# Reading a minibinder interface, side chain by side chain

A proline sits in a loop of the target, a DUF3291 domain-containing protein from Pseudonocardiaceae, with a leucine beside it and an arginine close by. An 88-residue minibinder lays two helices across this site. Because the structures are modeled rather than measured, every effect on binding described here is a prediction.

Target sequence: MPRAFYHFTCEHRARSIQRSLELRPNRHPLLGHWLVWLTDLPQPDRWGLGLTSNWLTCDRTAVRVSVQPTDDIVRWSAWALWHKVPPVMLDVLHENARPEHWWVATVPLRISDVAAATSRGLRRTS

Starting binder sequence: HKGDGFAGLDPEQLEQFEELLKILQRNYEEFAEEMRRAREEDDGDDLDEWEEDEEEFEEQWKHMLPKLRRKLRRYLRRGRRRDRRRDP

Backbone model:
Amino acid sequence: MPRAFYHFTCEHRARSIQRSLELRPNRHPLLGHWLVWLTDLPQPDRWGLGLTSNWLTCDRTAVRVSVQPTDDIVRWSAWALWHKVPPVMLDVLHENARPEHWWVATVPLRISDVAAATSRGLRRTS
Amino acid sequence: HKGDGFAGLDPEQLEQFEELLKILQRNYEEFAEEMRRAREEDDGDDLDEWEEDEEEFEEQWKHMLPKLRRKLRRYLRRGRRRDRRRDP
Repeated sequence: MPRAFYHFTCEHRARSIQRSLELRPNRHPLLGHWLVWLTDLPQPDRWGLGLTSNWLTCDRTAVRVSVQPTDDIVRWSAWALWHKVPPVMLDVLHENARPEHWWVATVPLRISDVAAATSRGLRRTS
Repeated sequence: HKGDGFAGLDPEQLEQFEELLKILQRNYEEFAEEMRRAREEDDGDDLDEWEEDEEEFEEQWKHMLPKLRRKLRRYLRRGRRRDRRRDP
């Protein structure tokens, strides 16, 4: 079990997280389940985070939300096996990603910190 | 397309992929209904959370369509890639 988990999001979405002090599940469009998505990587990994965030309404690498380990947090591979996610769906979800770093929960999680992530324009683009 | 996928396309994989597109559409319709009901039943304090949930879902949904279409094109390209003509 990693010592901390992270969720990367934009400043707009982080405001509600800061108000509630919770990271709430979102309904995934292909899986159909309400999930909290976490990584064990402390730096934003655009390829692992759904790498189109720069063309959306906000930069999903701007804010890092930290969550302490709980029994509600499980490794994505274990969750996917338990829920019998079809292999063709896994192929789509894992494309160009590093799913070994993915963790999920199905309940709201208390946060332990909210911080600006690594400067995205100065160190990560190139 | 059956006419284009004669030698390299596995019909079962194509069917599974088409099923994913149906699942994606069904999940959108179910989510939209959930949001409609939530707006009818809620007072106003929770509406901001529902709006955020809706924005997040729609953005993820919009990203998923291109991923599925790209995967489908990859399957179709595998069926034709070793032909005399080239398609990237």

All mutations are in the binder. Each mutant is built from, and compared with, the current lead, which at first is the starting design.

## The polar edges

How should a mutant with glutamate 49 to aspartate, phenylalanine 57 to tyrosine, glutamine 60 to serine and lysine 71 to glutamate rank against the current lead?

Prediction: Far below it. Binder positions 57 and 60 still meet target Pro29, but the shorter Asp49 no longer reaches target Arg24. Glu71 puts negative charge beside target Asp91, a plausible source of repulsion, and binder Arg74 loses its salt bridge to target Glu95.

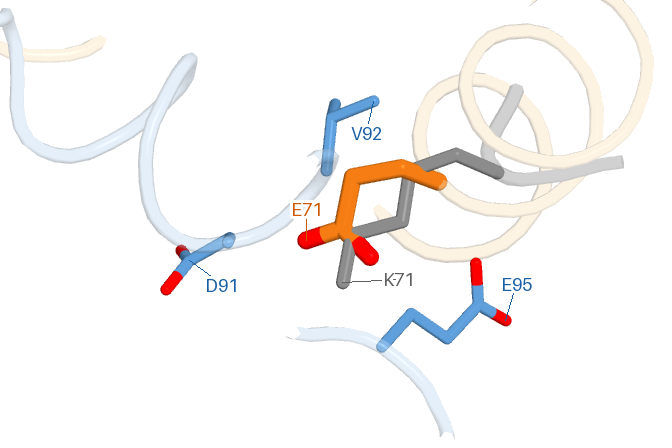
Lysine 71 to glutamate near target Asp91, Val92 and Glu95, with the old side chain gray, the new one orange and target residues blue. Only one of the repeated predictions is pictured each time, with dashes for its possible hydrogen bonds; the text counts only contacts that most of the models share.

Is it harmful or helpful to combine glutamate 49 to proline, glutamate 52 to lysine, histidine 63 to asparagine and arginine 70 to phenylalanine?

Prediction: Very harmful, apparently. The complex cannot be modeled reliably, so the new contacts are unknown. Lysine reverses the charge that pairs binder Glu52 with target Arg24, and proline may disturb the second helix.

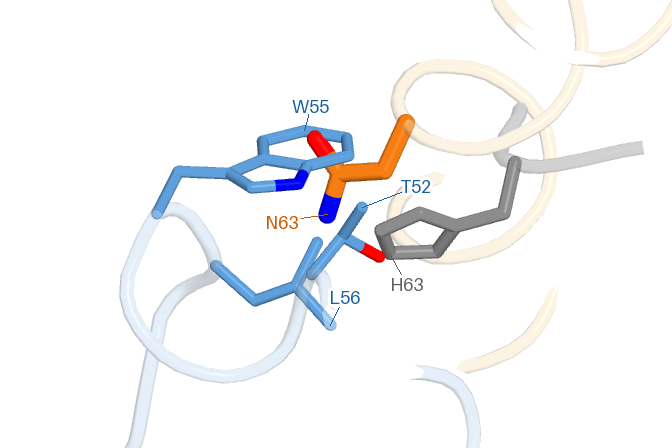
Histidine 63 to asparagine, overlaid on the earlier pose near target Thr52, Trp55 and Leu56.

What happens to binding with glutamate 30 to glutamine and glutamate 52 to leucine?

Prediction: It gets much weaker. No dependable arrangement emerges. The original glutamates form salt bridges with target Arg27 and Arg24, respectively, which neutral replacements cannot reproduce.

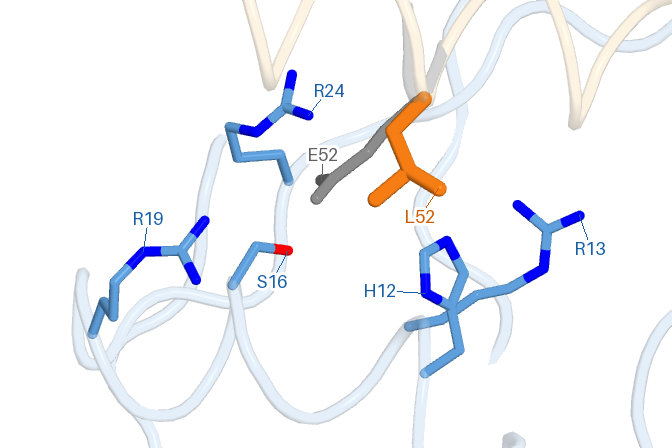
Glutamate 52 to leucine, overlaid on the earlier pose near target Arg13, Ser16 and Arg24.

True or false: glutamate 55 to leucine with lysine 67 to valine costs the binder some binding.

Prediction: False; binding is about the same. Binder Glu55 only grazes target His12 and Arg13, so it has little to lose. Val67 gives up the lysine's contact and backbone hydrogen bond with target Val92, which suggests these are dispensable. The current lead stays.

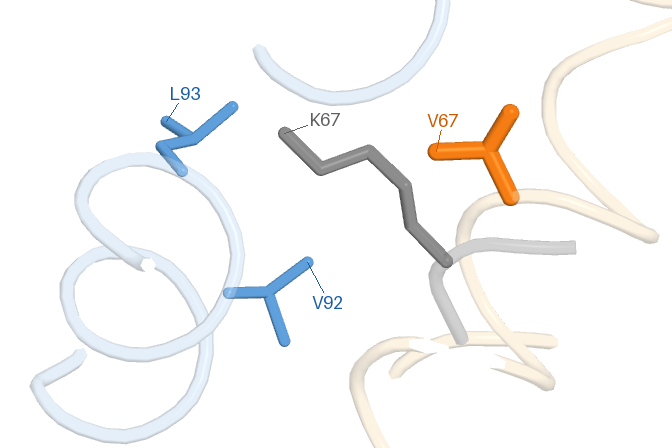
Lysine 67 to valine near target Val92 and Leu93.

## The nonpolar center and its neighbors

Where does a mutant with leucine 24 to tyrosine, glutamate 49 to aspartate, phenylalanine 57 to glutamine and glutamate 59 to glutamine rank?

Prediction: Far below the current lead. Its placement is uncertain. Binder Leu24 and Phe57 normally give target Pro29 a nonpolar cover, while Glu59 pairs with target Arg13 and Arg60. Disturbing either could explain the drop.

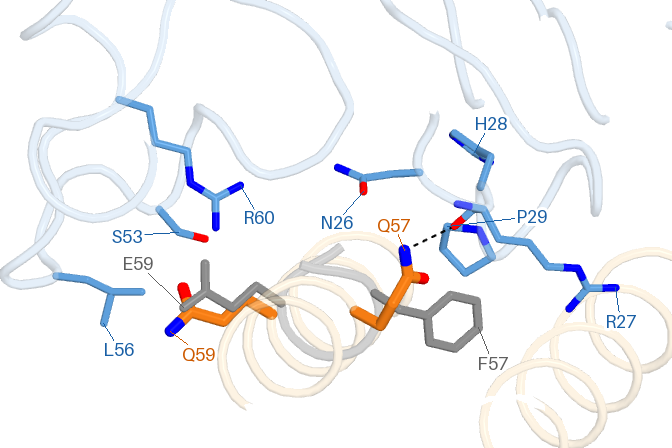
Glutamate 59 to glutamine and phenylalanine 57 to glutamine near target Arg27, Pro29 and Arg60.

Are leucine 20 to phenylalanine, leucine 24 to asparagine, glutamate 49 to glutamine and leucine 65 to lysine together harmful or helpful?

Prediction: Strongly harmful, it seems. The model finds no convincing fit. In the current lead, binder Leu20 nestles against target Leu30, Val88 and Met89, and Leu24 against target Pro29 and Leu30. Added bulk and polarity may suit this greasy patch poorly.

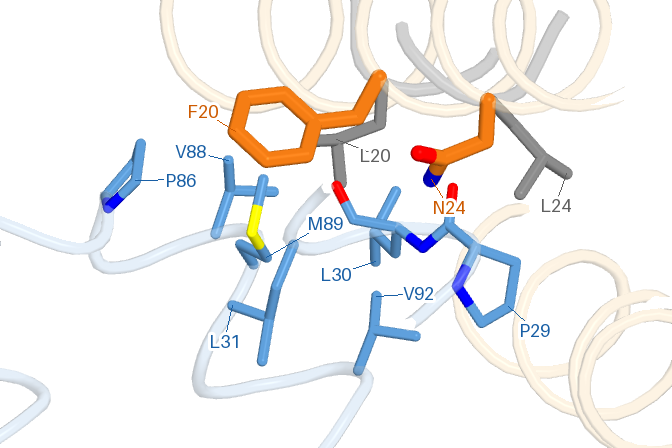
Leucine 20 to phenylalanine and leucine 24 to asparagine, overlaid on the earlier pose near target Pro29, Leu30, Val88 and Met89.

What happens if we go with leucine 20 to tyrosine and glutamate 49 to tryptophan?

Prediction: Binding weakens sharply. There is no trustworthy complex to inspect. Tyrosine would bring a ring and a hydroxyl to the nonpolar patch, and tryptophan would place considerable bulk by target Arg24.

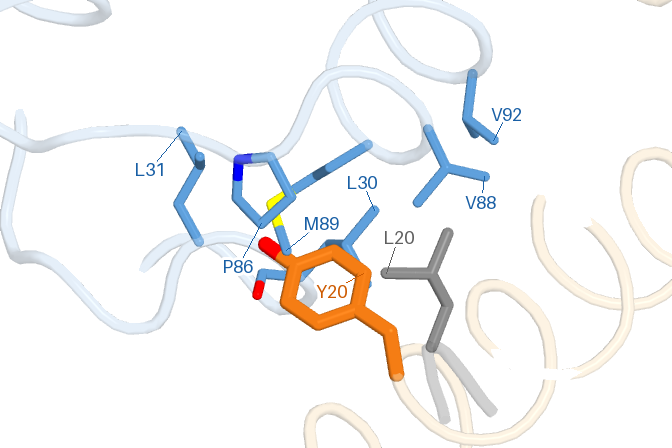
Leucine 20 to tyrosine, overlaid on the earlier pose near target Leu30, Val88 and Met89.

True or false: combining leucine 20 to lysine, glutamate 30 to aspartate, glutamate 55 to leucine and glutamate 56 to arginine costs binding.

Prediction: True; much is lost. The binder's position is unresolved. Lys20 would carry charge into nonpolar surroundings, and Arg56 would face target Arg13 and Arg60, the positive partners of the glutamate it replaces.

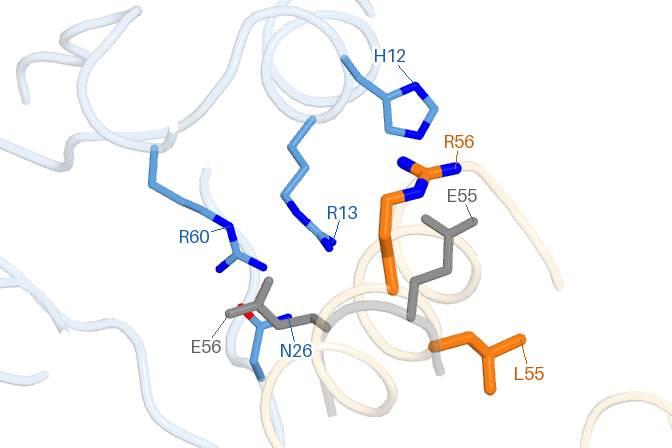
Glutamate 56 to arginine and glutamate 55 to leucine, overlaid on the earlier pose near target His12, Arg13 and Arg60.

## The target's proline and tryptophan loops

How should asparagine 27 to isoleucine with histidine 63 to isoleucine rank?

Prediction: Far below the current lead. No reliable binding geometry appears. Binder Asn27 hydrogen-bonds to the backbone of target Pro29 and Leu30, and His63 to target Thr52. Isoleucine side chains cannot make these bonds, though that need not be the cause.

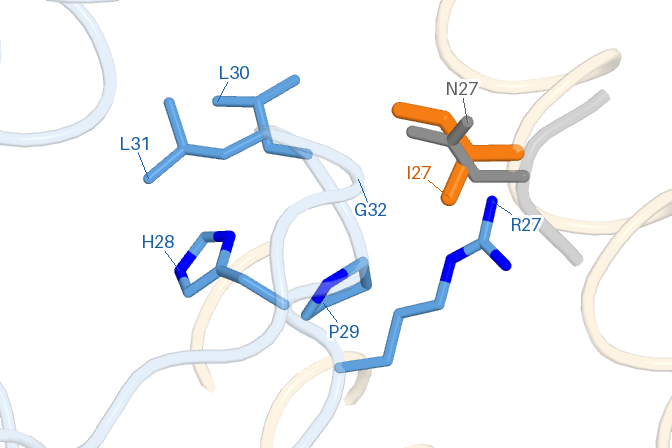
Asparagine 27 to isoleucine near target Arg27, Pro29, Leu30 and Gly32.

Is glutamate 49 to glutamine with histidine 63 to isoleucine harmful or helpful?

Prediction: Helpful, apparently. Gln49 keeps the contact with target Arg24. Ile63 trades the hydrogen bond to target Thr52 for contact with target Ser53, Trp55 and Leu56, a partly nonpolar surface that plausibly suits it. Binder Met35 also reaches target Trp34. Both mutations carry forward in the new current lead.

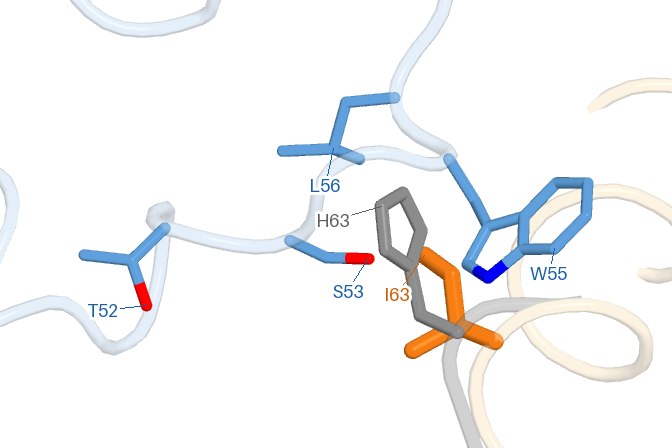
Histidine 63 to isoleucine near target Thr52, Ser53, Trp55 and Leu56.

What happens with glutamine 16 to isoleucine, glutamate 34 to glutamine, glutamate 56 to asparagine and glutamine 60 to tryptophan?

Prediction: Binding gets far weaker. The modeled complex is too uncertain to read. Neutralizing binder Glu34 and Glu56 removes charged partners for target Arg27, Arg13 and Arg60, while Trp60 may crowd target Pro29.

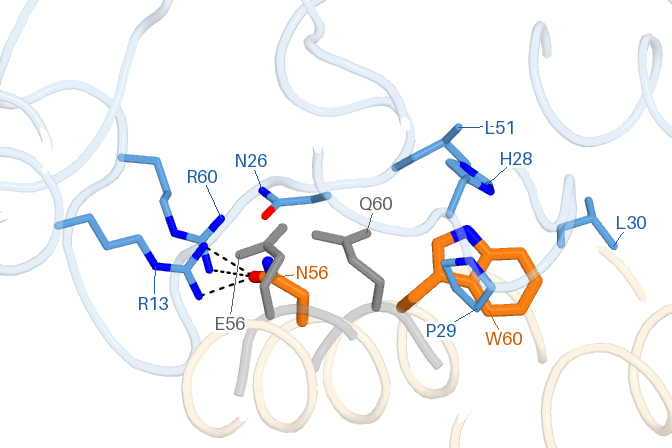
Glutamate 56 to asparagine and glutamine 60 to tryptophan near target Arg13, Pro29 and Arg60.

True or false: phenylalanine 31 to aspartate, glutamine 49 to glutamate, phenylalanine 57 to tryptophan and glutamate 59 to aspartate together cost binding.

Prediction: True, and by a wide margin. Asp31 pairs with target Arg27 but leaves target Trp34, and binder Glu30 and Glu34 lose their own bridges to that arginine. Trp57 no longer rests on target Pro29, and Asp59 keeps target Arg60 but loses Arg13. The new salt bridge seems a poor exchange.

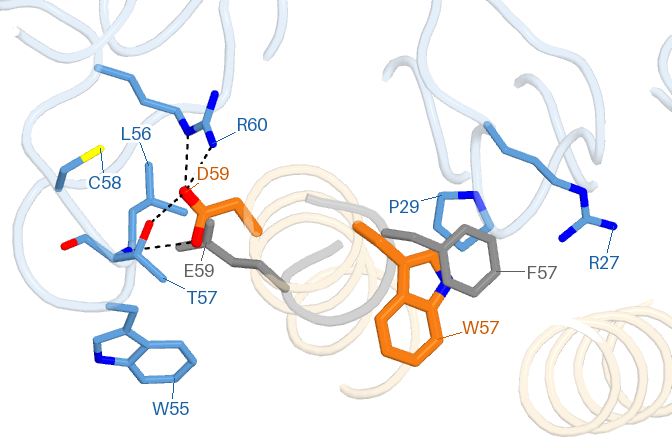
Glutamate 59 to aspartate and phenylalanine 57 to tryptophan near target Arg27, Pro29, Thr57 and Arg60.

Where does a mutant with asparagine 27 to isoleucine, phenylalanine 31 to tyrosine, aspartate 43 to glycine and proline 66 to aspartate rank?

Prediction: Above the current lead. Ile27 replaces hydrogen bonds with broader contact across target Arg27, Pro29, Leu30 and Gly32. Tyr31 stays against target Arg27 and Trp34, Asp66 meets target Trp55 more fully than proline does, and Gly43 lies off the interface. Removing proline may also steady the helix. The salt bridges to target Arg24 disappear despite the gain.

All four mutations enter the current lead. It now holds both Ile27 and Ile63, a pair that fares badly on the starting design, so context evidently matters in ways the contacts do not explain.

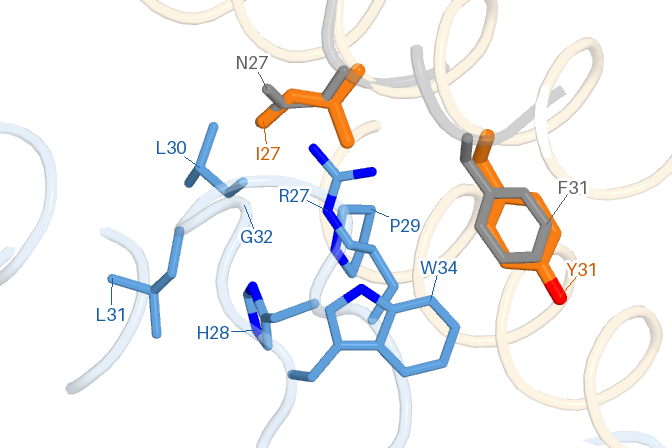
Asparagine 27 to isoleucine and phenylalanine 31 to tyrosine near target Arg27, Pro29, Leu30 and Trp34.

## Around the rim

Is glutamate 34 to tyrosine with lysine 62 to glutamine harmful or helpful?

Prediction: Neither, apparently. Tyr34 exchanges a salt bridge with target Arg27 for contact with target Trp34, perhaps an even trade. Gln62 touches target Trp55 as the lysine does. Neither mutation is kept.

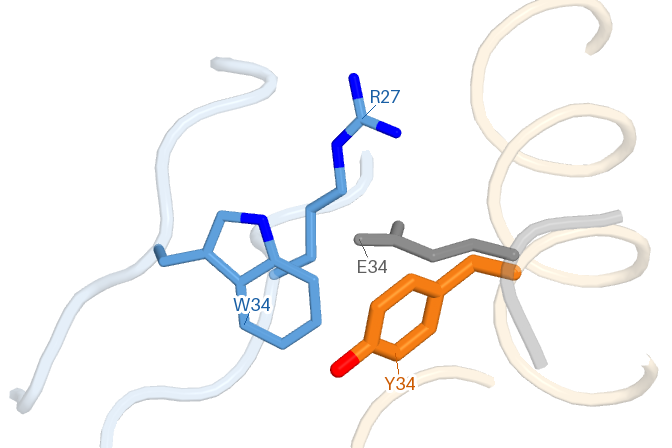
Glutamate 34 to tyrosine near target Arg27 and Trp34.

What happens with tryptophan 61 to tyrosine and lysine 62 to glutamine?

Prediction: Little; binding is roughly unchanged. Tyr61 still lies against target Pro29, suggesting that either aromatic ring serves. Here Gln62 drifts from target Trp55 without evident cost. The current lead stands.

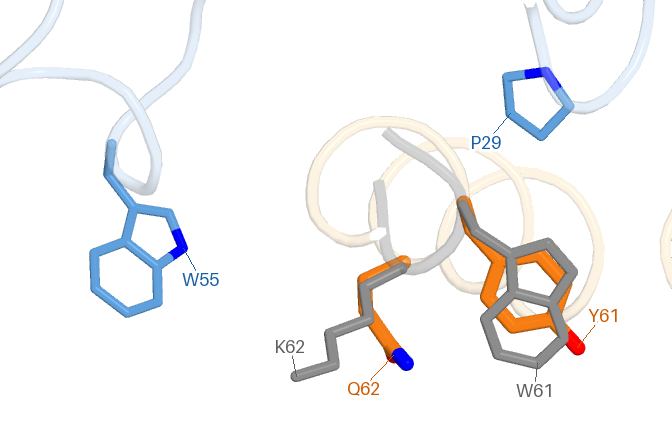
Tryptophan 61 to tyrosine and lysine 62 to glutamine near target Pro29 and Trp55.

True or false: glycine 5 to glutamate with aspartate 48 to glutamate costs binding.

Prediction: False; binding is retained at about the same level. Binder position 5 stays clear of the target. The longer Glu48 reaches target Arg19, but an exposed salt bridge competes with water and may add little. The pair is not carried forward.

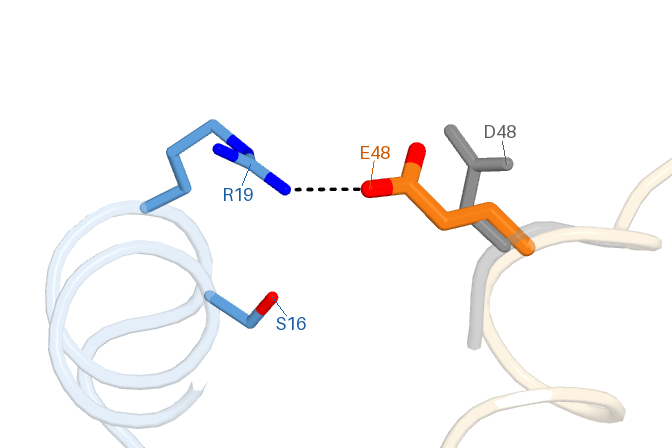
Aspartate 48 to glutamate near target Ser16 and Arg19.

## Along both helices

How should leucine 20 to phenylalanine with isoleucine 27 to asparagine rank?

Prediction: Below the current lead. Phe20 touches the same target residues as leucine, though perhaps with a poorer fit. Asn27 regains a hydrogen bond to the backbone of target Pro29 but loses contact with target Arg27, Leu30 and Gly32. Either mutation could be responsible.

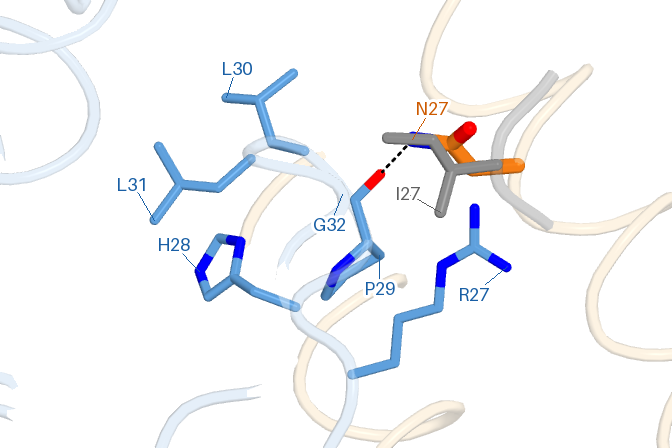
Isoleucine 27 to asparagine near target Arg27, Pro29, Leu30 and Gly32.

Is arginine 39 to isoleucine with lysine 62 to glutamine harmful or helpful?

Prediction: Neither, it seems. Binder position 39 makes no lasting contact, and Gln62 remains beside target Trp55. The bridge from binder Arg74 to target Glu95 lapses with no clear penalty. The current lead is unchanged.

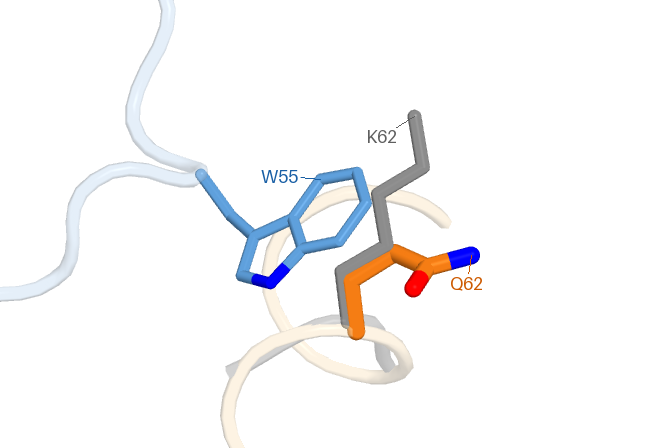
Lysine 62 to glutamine near target Trp55.

What happens with phenylalanine 17 to leucine, glutamate 30 to proline, glutamate 52 to glycine and glutamine 60 to threonine?

Prediction: Binding gets weaker. Leu17 keeps target Val88, and Thr60 meets target His28 as well as Pro29. However, Pro30 loses the salt bridge to target Arg27, and Gly52 the hydrogen bonds to target Arg13 and Ser16. Proline and glycine may also loosen their helices.

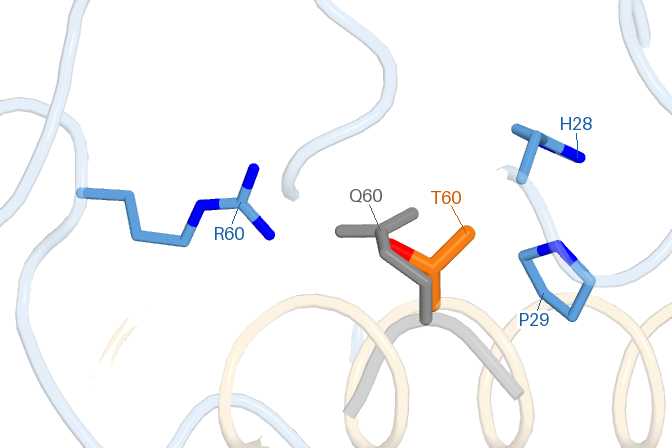
Glutamine 60 to threonine near target His28, Pro29 and Arg60.

## What this target asks of a binder

The best design overall, predicted to bind better than the start, carries asparagine 27 to isoleucine, phenylalanine 31 to tyrosine, aspartate 43 to glycine, glutamate 49 to glutamine, histidine 63 to isoleucine and proline 66 to aspartate.

Final binder sequence: HKGDGFAGLDPEQLEQFEELLKILQRIYEEYAEEMRRAREEDGGDDLDQWEEDEEEFEEQWKIMLDKLRRKLRRYLRRGRRRDRRRDP

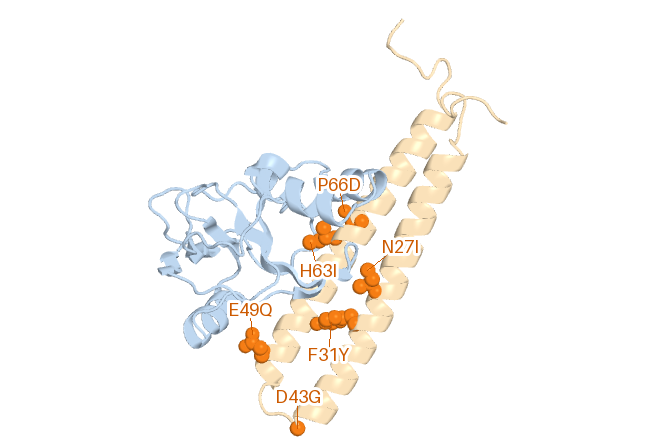
The whole final complex, with the target pale blue, the binder pale orange and side chains that differ from the start as orange spheres.

No mutation is tested alone, so these lessons are inferences. The predictions favor a nonpolar center: binder Leu20, Leu24, Ile27 and Phe57, with an aromatic ring at 61, covering target Pro29, Leu30 and the neighboring Val88 and Met89. They also favor an aromatic residue at binder position 31 against target Arg27 and Trp34, and isoleucine at 63 beside target Leu56, although both isoleucines depend on context.

Around that center, they favor glutamates at binder positions 30, 56 and 59 facing target Arg27, Arg13 and Arg60, and at 52 for hydrogen bonding to target Ser16. Binder positions 34, 48, 62 and 67 appear more forgiving.

The predictions argue against bulky or charged replacements for binder Leu20, positive charge facing the target's arginines, negative charge beside target Asp91, and new prolines or glycines within the binding helices.